The target was a *Vibrio* protein annotated as a solute-binding protein family 3/N-terminal domain-containing protein. Its site comprised a helical stretch of basic and hydrophobic side chains, together with neighboring loops.

Target sequence: MMKIQLAIVSGLLISYATHATTLDVGLVDADRPPYFVRPTHHTSVSGMYIDILDEIGKQAGITFNYKFLPQKRIRAYMKIGLLDVEPGIDPQWRTNQGETESTVYSDSLFKSPEVLVYNPSKFPAPPSHEELMQHKSCTVLGFNSVQETKSKEYALTTEEQIIDLIKLQRCDWAIFPVDVIHNDSSFGRLKYTEPVATYSLSIRLSKKHTPLLEPINEAIREMKQSGKLHAIIHSYTAGD

Starting sequence of the 78-residue minibinder: GMSNDELVEAVERLGREVVEAGATSDDIQLIFSLIDDFFDVLYEYNRARFDPEEQERLLAELRRILERIREAVDQVNA

The two are predicted to dock like this:
Amino acid sequence: MMKIQLAIVSGLLISYATHATTLDVGLVDADRPPYFVRPTHHTSVSGMYIDILDEIGKQAGITFNYKFLPQKRIRAYMKIGLLDVEPGIDPQWRTNQGETESTVYSDSLFKSPEVLVYNPSKFPAPPSHEELMQHKSCTVLGFNSVQETKSKEYALTTEEQIIDLIKLQRCDWAIFPVDVIHNDSSFGRLKYTEPVATYSLSIRLSKKHTPLLEPINEAIREMKQSGKLHAIIHSYTAGD
Amino acid sequence: GMSNDELVEAVERLGREVVEAGATSDDIQLIFSLIDDFFDVLYEYNRARFDPEEQERLLAELRRILERIREAVDQVNA
Repeated sequence: MMKIQLAIVSGLLISYATHATTLDVGLVDADRPPYFVRPTHHTSVSGMYIDILDEIGKQAGITFNYKFLPQKRIRAYMKIGLLDVEPGIDPQWRTNQGETESTVYSDSLFKSPEVLVYNPSKFPAPPSHEELMQHKSCTVLGFNSVQETKSKEYALTTEEQIIDLIKLQRCDWAIFPVDVIHNDSSFGRLKYTEPVATYSLSIRLSKKHTPLLEPINEAIREMKQSGKLHAIIHSYTAGD
Repeated sequence: GMSNDELVEAVERLGREVVEAGATSDDIQLIFSLIDDFFDVLYEYNRARFDPEEQERLLAELRRILERIREAVDQVNA
């Protein structure tokens, strides 16, 4: 009796060691350094989110597959359950109908300050936040607006389109994370305000995978305690 | 007719129902393919923001794809 019970427990532990769960990760179909860069025919997907998820996967027994889609489709597929993971999300960004009930969130990975980007050719003196709110803003379809604006807001399909339209003065401003601005040369001579918000970014997980939430959070806690999480983030943001 | 937002909500509801049911037949694969087609057309609809004639044409296409999804879901449930 005792020998049979010990064998059953050992068999269960072995089974966990040999089975990896595969989760589909939605990433916007554009390069977003330092967070991620899409694969090419010569390179695999890379970046801060990739290194964080790789370490979580090693500890939690998860393999992550990456899908590159328009942001609005990612949000829809998370609702449907055709995607499993959306990294780097503040829960306040996913409160539309059906989003709150379809997913759960990991412990926070890091804080992300965000700023308003503008064209100094239109605003030679640095504008206040209140001044920019009177002007035309752009956002990516599926991204959340962070501020109430008193003028028209245009939704576009990619951040690259927004940057181009700000350069052309067809958009007057848009919100971006500081880390994106510091890691993307396409911003060029555009300028930005002091931070207008700071978001707490987590891993958004489909609710059908709620049993994986605690192993994921255990990995995050270990990475924080060992300094691994800070080392990954610092390696992508320190040389900017 | 239904707005693009109402069409999206309908497709999302039907897709979630199919996923939660856990079925893996060939008919389920057709439904997922139609959902992909819907979102491909929705992408073009949003890119046509400043072309009302093209948006109207694409909205009609979105409505037609929703009907195909609904019919395919009905066949799975029959």

All structures and outcomes were computed, and none was confirmed by experiment. Each step was made on, and compared with, the current lead, meaning the best design up to that point.

The first step combined N4G and R49F. Binder Asn4, in helix 1, grazed target Lys72, while the binder's loop residue Arg49 lay against target Ala155 and hydrogen-bonded to its backbone. The predicted consequence was a large improvement in binding, and both substitutions were carried forward. Neither new residue kept a steady target contact, although binder Ile35 now packed against target Tyr77. The gain may have been indirect and could not be assigned to either substitution.

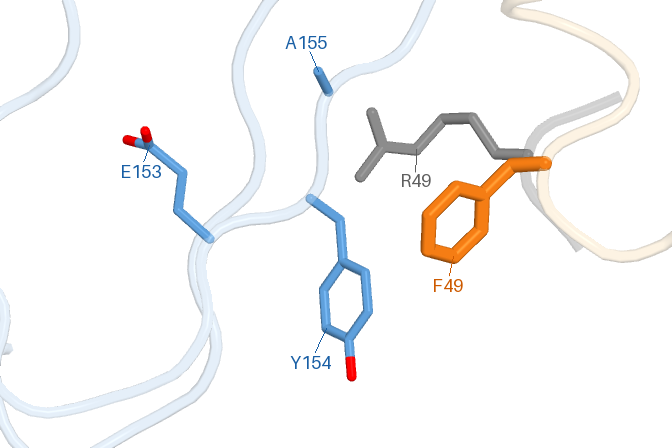
R49F near target Glu153, Tyr154 and Ala155, with the old side chain in gray, the new one in orange and target residues in blue. Only one of the repeated predictions is pictured each time, with dashes for its possible hydrogen bonds; only those that persist from model to model count as bonds in the text.

N46T replaced a helix 2 asparagine that rested on target Leu141. Predicted binding with N46T worsened, and Asn46 was retained. The threonine touched target Leu141 and Thr157, and binder Val19 reached target Leu82, so the contacts did not explain the decline.

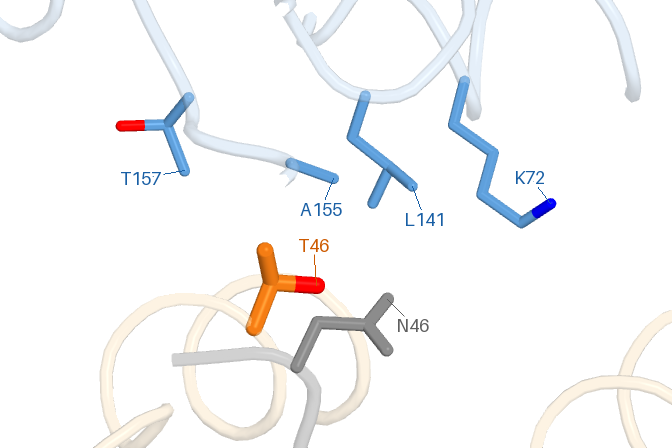
N46T with target Lys72, Leu141, Ala155 and Thr157.

E12K reversed the charge of a helix 1 glutamate that lay against target Ala76, Lys79 and Ile80 and formed a salt bridge with Lys79. The substitution was computed to be strongly unfavorable for binding and was discarded. The variant could not be placed confidently on the target, plausibly because the new lysine was repelled by Lys79.

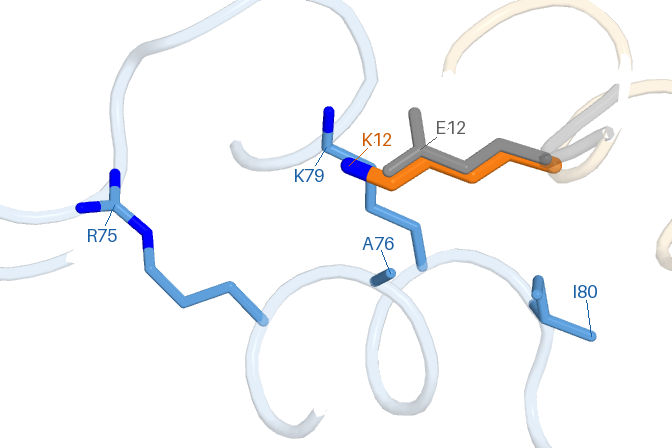
E12K laid onto the current lead's pose, with target Arg75, Ala76, Lys79 and Ile80.

I28A shortened a helix 2 residue that had no stable contact with the target. For this step the prediction was improved binding, and Ala28 entered the current lead. The alanine made no stable contact either, leaving the benefit unexplained by the interface.

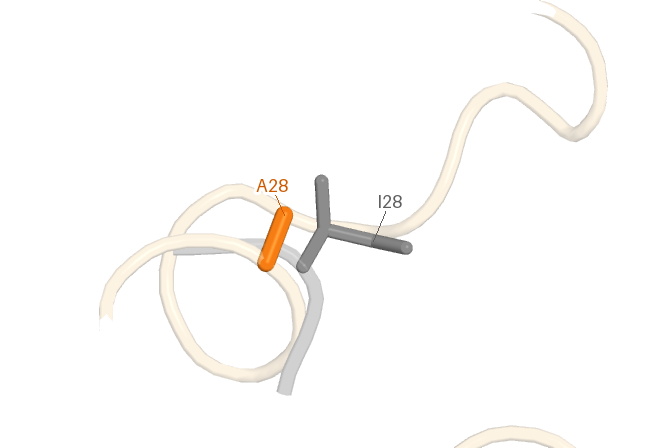
I28A, with no target residue near enough to be drawn.

L42D put an acid in place of a helix 2 leucine that only brushed target Lys72. Modelled binding with L42D improved, and the substitution was kept. Binder Asp42 formed a salt bridge with Lys72, suggesting that a complementary charge suited this spot better than a marginal hydrophobic contact.

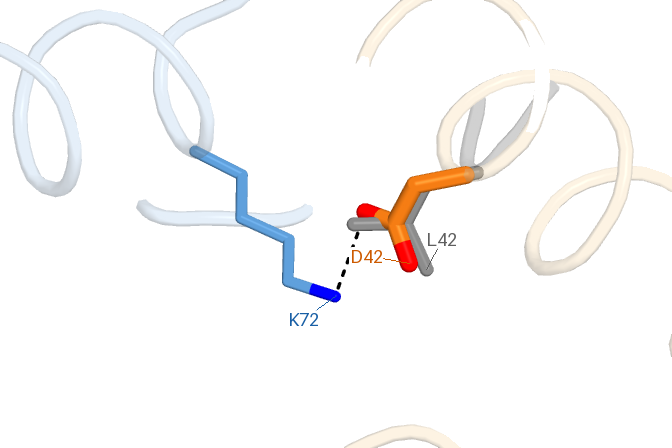
L42D beside target Lys72.

D36F replaced the helix 2 aspartate that hydrogen-bonded to target Tyr77. It was predicted to be highly unfavorable for binding and was not adopted. The phenylalanine packed against Tyr77, but the hydrogen bond was gone and binder Ile35 lost its contact with the same tyrosine. The new ring apparently could not compensate for these losses.

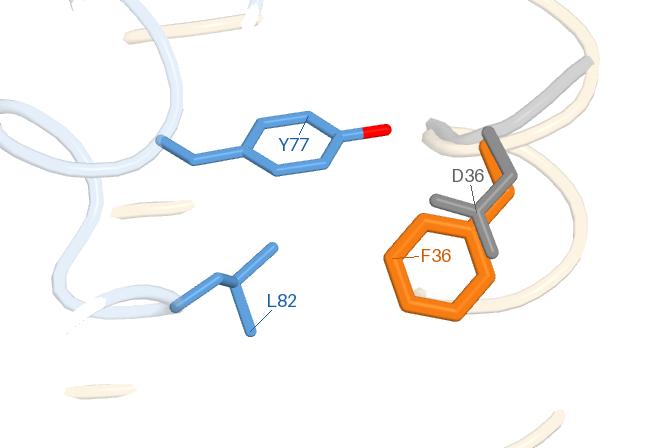
D36F with target Tyr77 and Leu82.

The next step paired I35W with F49R. Binder Ile35, in helix 2, sat against target Tyr77, and binder Phe49 grazed target Ala155. The computed result was much worse binding, and neither substitution was kept. No reliable bound arrangement emerged. The bulky tryptophan may have crowded the surface around Tyr77, although this step alone could not separate the two changes.

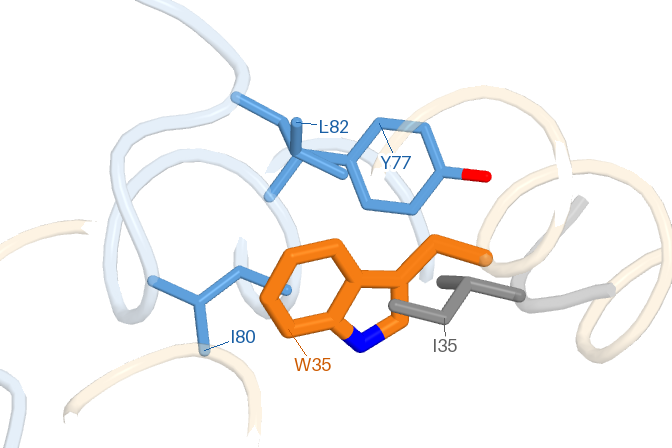
I35W with target Tyr77, Ile80 and Leu82.

V19W enlarged a helix 1 valine nestled against target Ile80, Gly81 and Leu82. Binding with V19W was predicted to worsen, so the valine stayed. The tryptophan kept Gly81 and Leu82 and reached target Lys208 but left Ile80, while binder Ile35 parted from target Tyr77. The large ring probably disturbed the fit of the binder's helices against the site.

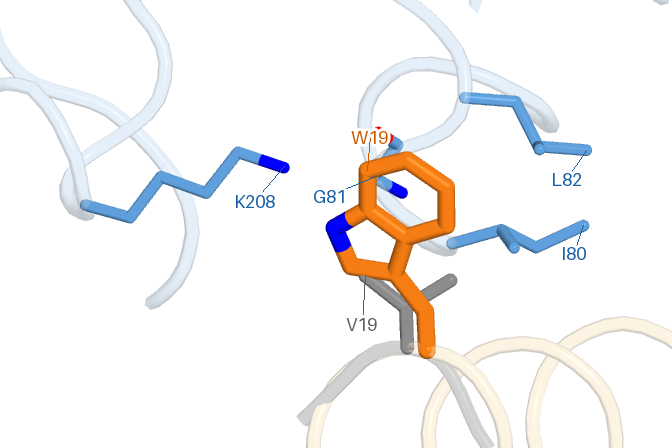
V19W with target Ile80, Gly81, Leu82 and Lys208.

G4N and F49R together restored two starting residues, replacing binder Gly4, which had no steady contact, and Phe49, which lightly touched target Ala155. The pair was about neutral for predicted binding, and the current lead stood. Asn4 hydrogen-bonded to target Lys72 and Arg49 lay on target Tyr154, without evident benefit. The large advantage of the first step therefore seemed to depend on the surrounding sequence, which now included Ala28 and Asp42.

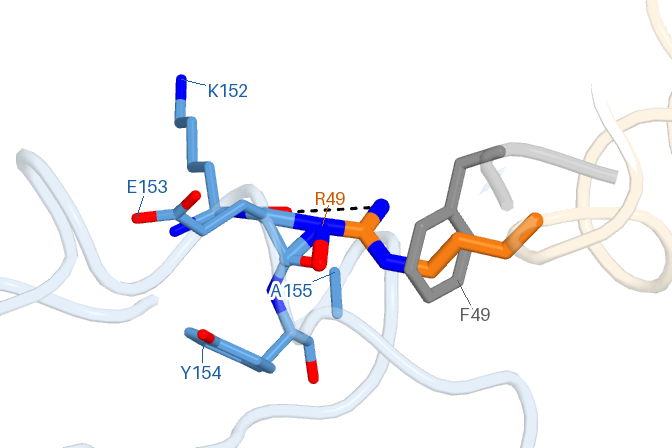
F49R with target Lys152, Glu153, Tyr154 and Ala155.

V19I added one carbon to the binder valine that contacted target Ile80, Gly81 and Leu82. In this case the prediction was that binding held, and Val19 remained. The isoleucine packed against Ile80 alone, which suggested that this was the most important of the position's contacts.

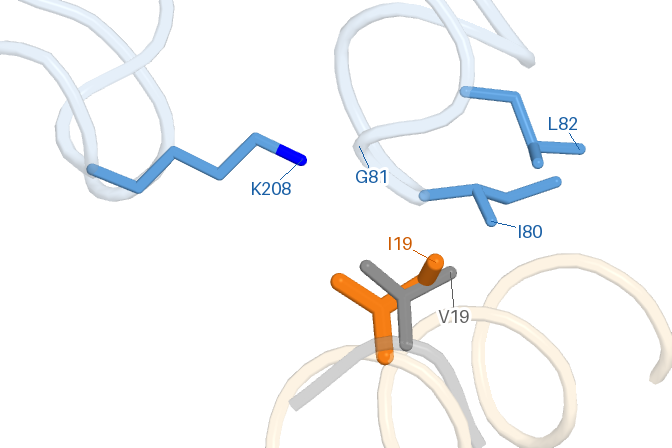
V19I with target Ile80, Gly81, Leu82 and Lys208.

F39D exchanged a helix 2 phenylalanine, which lay across target Arg73, Ala76 and Tyr77, for a small acid. Computed binding with F39D worsened sharply, and the variant was set aside. Its position on the target was uncertain. Even with Arg73 nearby as a possible charge partner, aspartate presumably could not replace the ring's broad nonpolar surface.

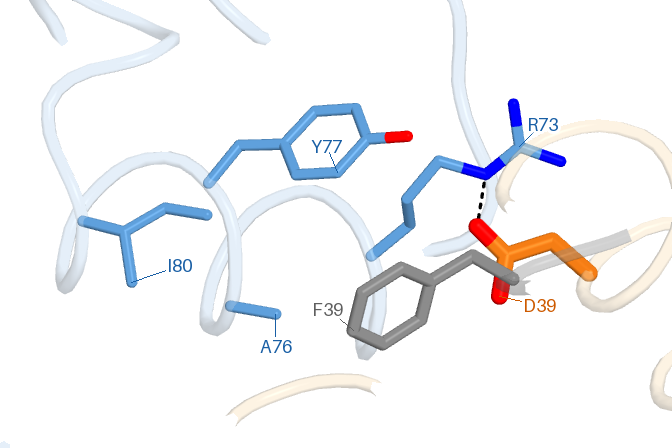
F39D with target Arg73, Ala76, Tyr77 and Ile80.

E12V removed the charge of binder Glu12, which paired with target Lys79 and also touched Ala76 and Ile80. The substitution was modelled as roughly neutral for binding and was not carried forward. Valine preserved the packing against these residues without the salt bridge, implying that the charge pair was dispensable when nonpolar contact remained.

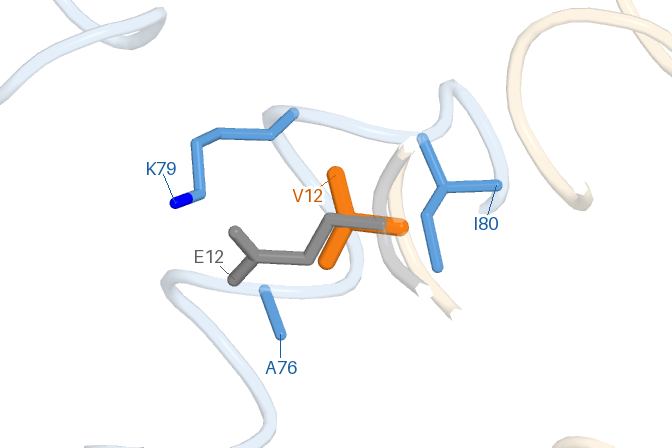
E12V with target Ala76, Lys79 and Ile80.

F50N altered a phenylalanine in the binder's loop that leaned on target Tyr154. The expected consequence for binding was little change, and Phe50 was left in place. The asparagine made no lasting target contact, so the aromatic packing appeared to contribute little.

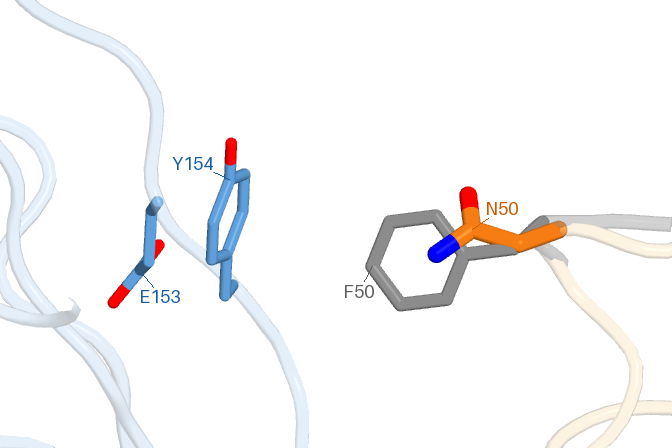
F50N near target Glu153 and Tyr154.

F39R introduced a long, basic side chain where binder Phe39 covered target Arg73, Ala76 and Tyr77. Predicted binding with F39R was far worse, and the phenylalanine was retained. No bound pose could be assigned with confidence. Repulsion from Arg73 may have contributed, but the poor results with both charges pointed to loss of the hydrophobic ring as the shared cause.

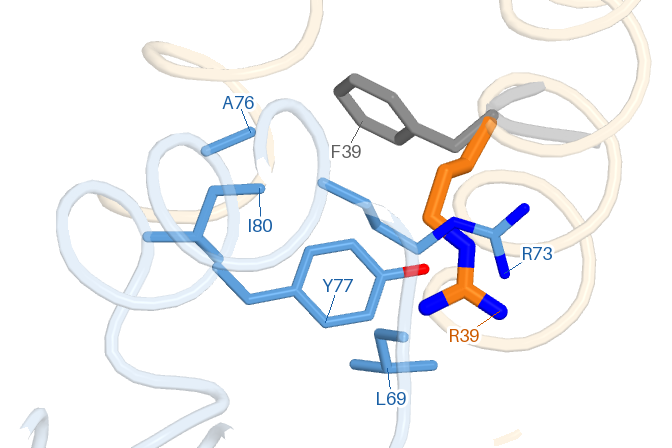
F39R laid onto the current lead's pose, with target Leu69, Arg73, Ala76, Tyr77 and Ile80.

D42K reversed the charge of binder Asp42, the salt-bridge partner of target Lys72. It was strongly unfavorable for computed binding and was dropped. The new lysine sat close to Lys72, and binder Ile35 lost contact with target Tyr77. The order of aspartate over leucine over lysine was consistent with an electrostatic preference at this position.

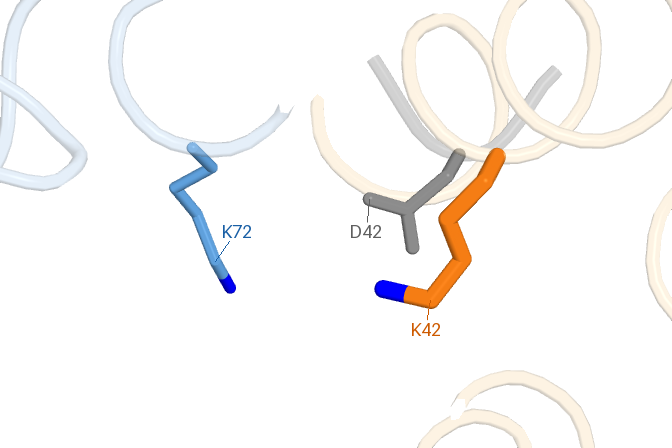
D42K beside target Lys72.

F49R was also made alone, replacing the binder phenylalanine that skimmed target Ala155. Here binding was predicted to hold, and the current lead was unchanged. The arginine settled against target Tyr154, apparently adding little. Its neutrality implicated I35W as the likely source of the large loss when those two substitutions were combined.

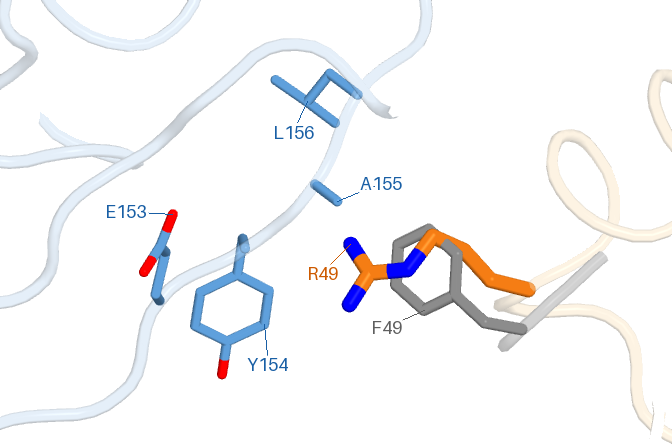
F49R with target Glu153, Tyr154, Ala155 and Leu156.

V19A trimmed the binder valine that rested against target Ile80, Gly81 and Leu82. Modelled binding with V19A worsened, and the substitution was not kept. Alanine scarcely reached Ile80, and binder Ile35 again left target Tyr77. Both unfavorable substitutions at position 19 thus weakened the same contacts, suggesting that a medium-sized side chain seated the binder best.

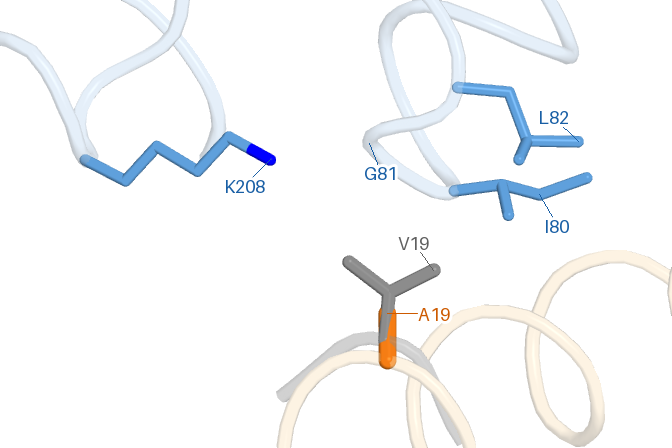
V19A with target Ile80, Gly81, Leu82 and Lys208.

The best design overall carried N4G, I28A, L42D and R49F. It ranked far above the starting design in predicted binding, and its interface was modelled with confidence.

Final sequence: GMSGDELVEAVERLGREVVEAGATSDDAQLIFSLIDDFFDVDYEYNRAFFDPEEQERLLAELRRILERIREAVDQVNA

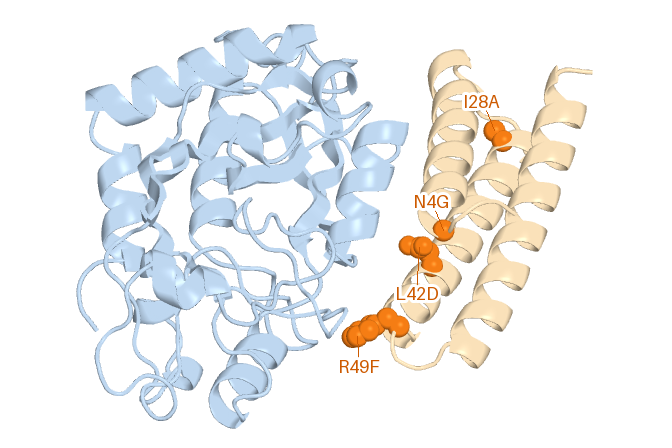
The whole final complex, with the target in pale blue, the binder in pale orange and the side chains that differ from the start as orange spheres.

Taken together, the predictions favored a binder that met the target's helical stretch with closely fitted hydrophobic residues flanked by acids. In binder helix 2, this meant an aromatic ring at position 39 over target Arg73, Ala76 and Tyr77, a hydrogen-bonding aspartate at 36 and probably a moderately sized aliphatic residue at 35 against Tyr77, and an acid at 42 opposite target Lys72. Asparagine was preferred to threonine at binder position 46, and alanine to isoleucine at 28, for reasons the contacts did not reveal. In helix 1, the predictions favored valine or isoleucine at 19 against target Ile80, and accepted glutamate or valine at 12.

Other modelled contacts were never varied, so their importance remained unknown: binder Arg16 with the backbone of target Lys79, Phe32 with target Leu82, Asp40 with target Arg73, Tyr43 with target Pro70 and Thr157, and Arg47 with target Thr157. Binder positions 4, 49 and 50 tolerated the alternatives tried in the final background, apart from the pairing with I35W. The predictions disfavored lysine at binder positions 12 and 42, either charge at 39, phenylalanine at 36, very small or very large side chains at 19, and probably tryptophan at 35.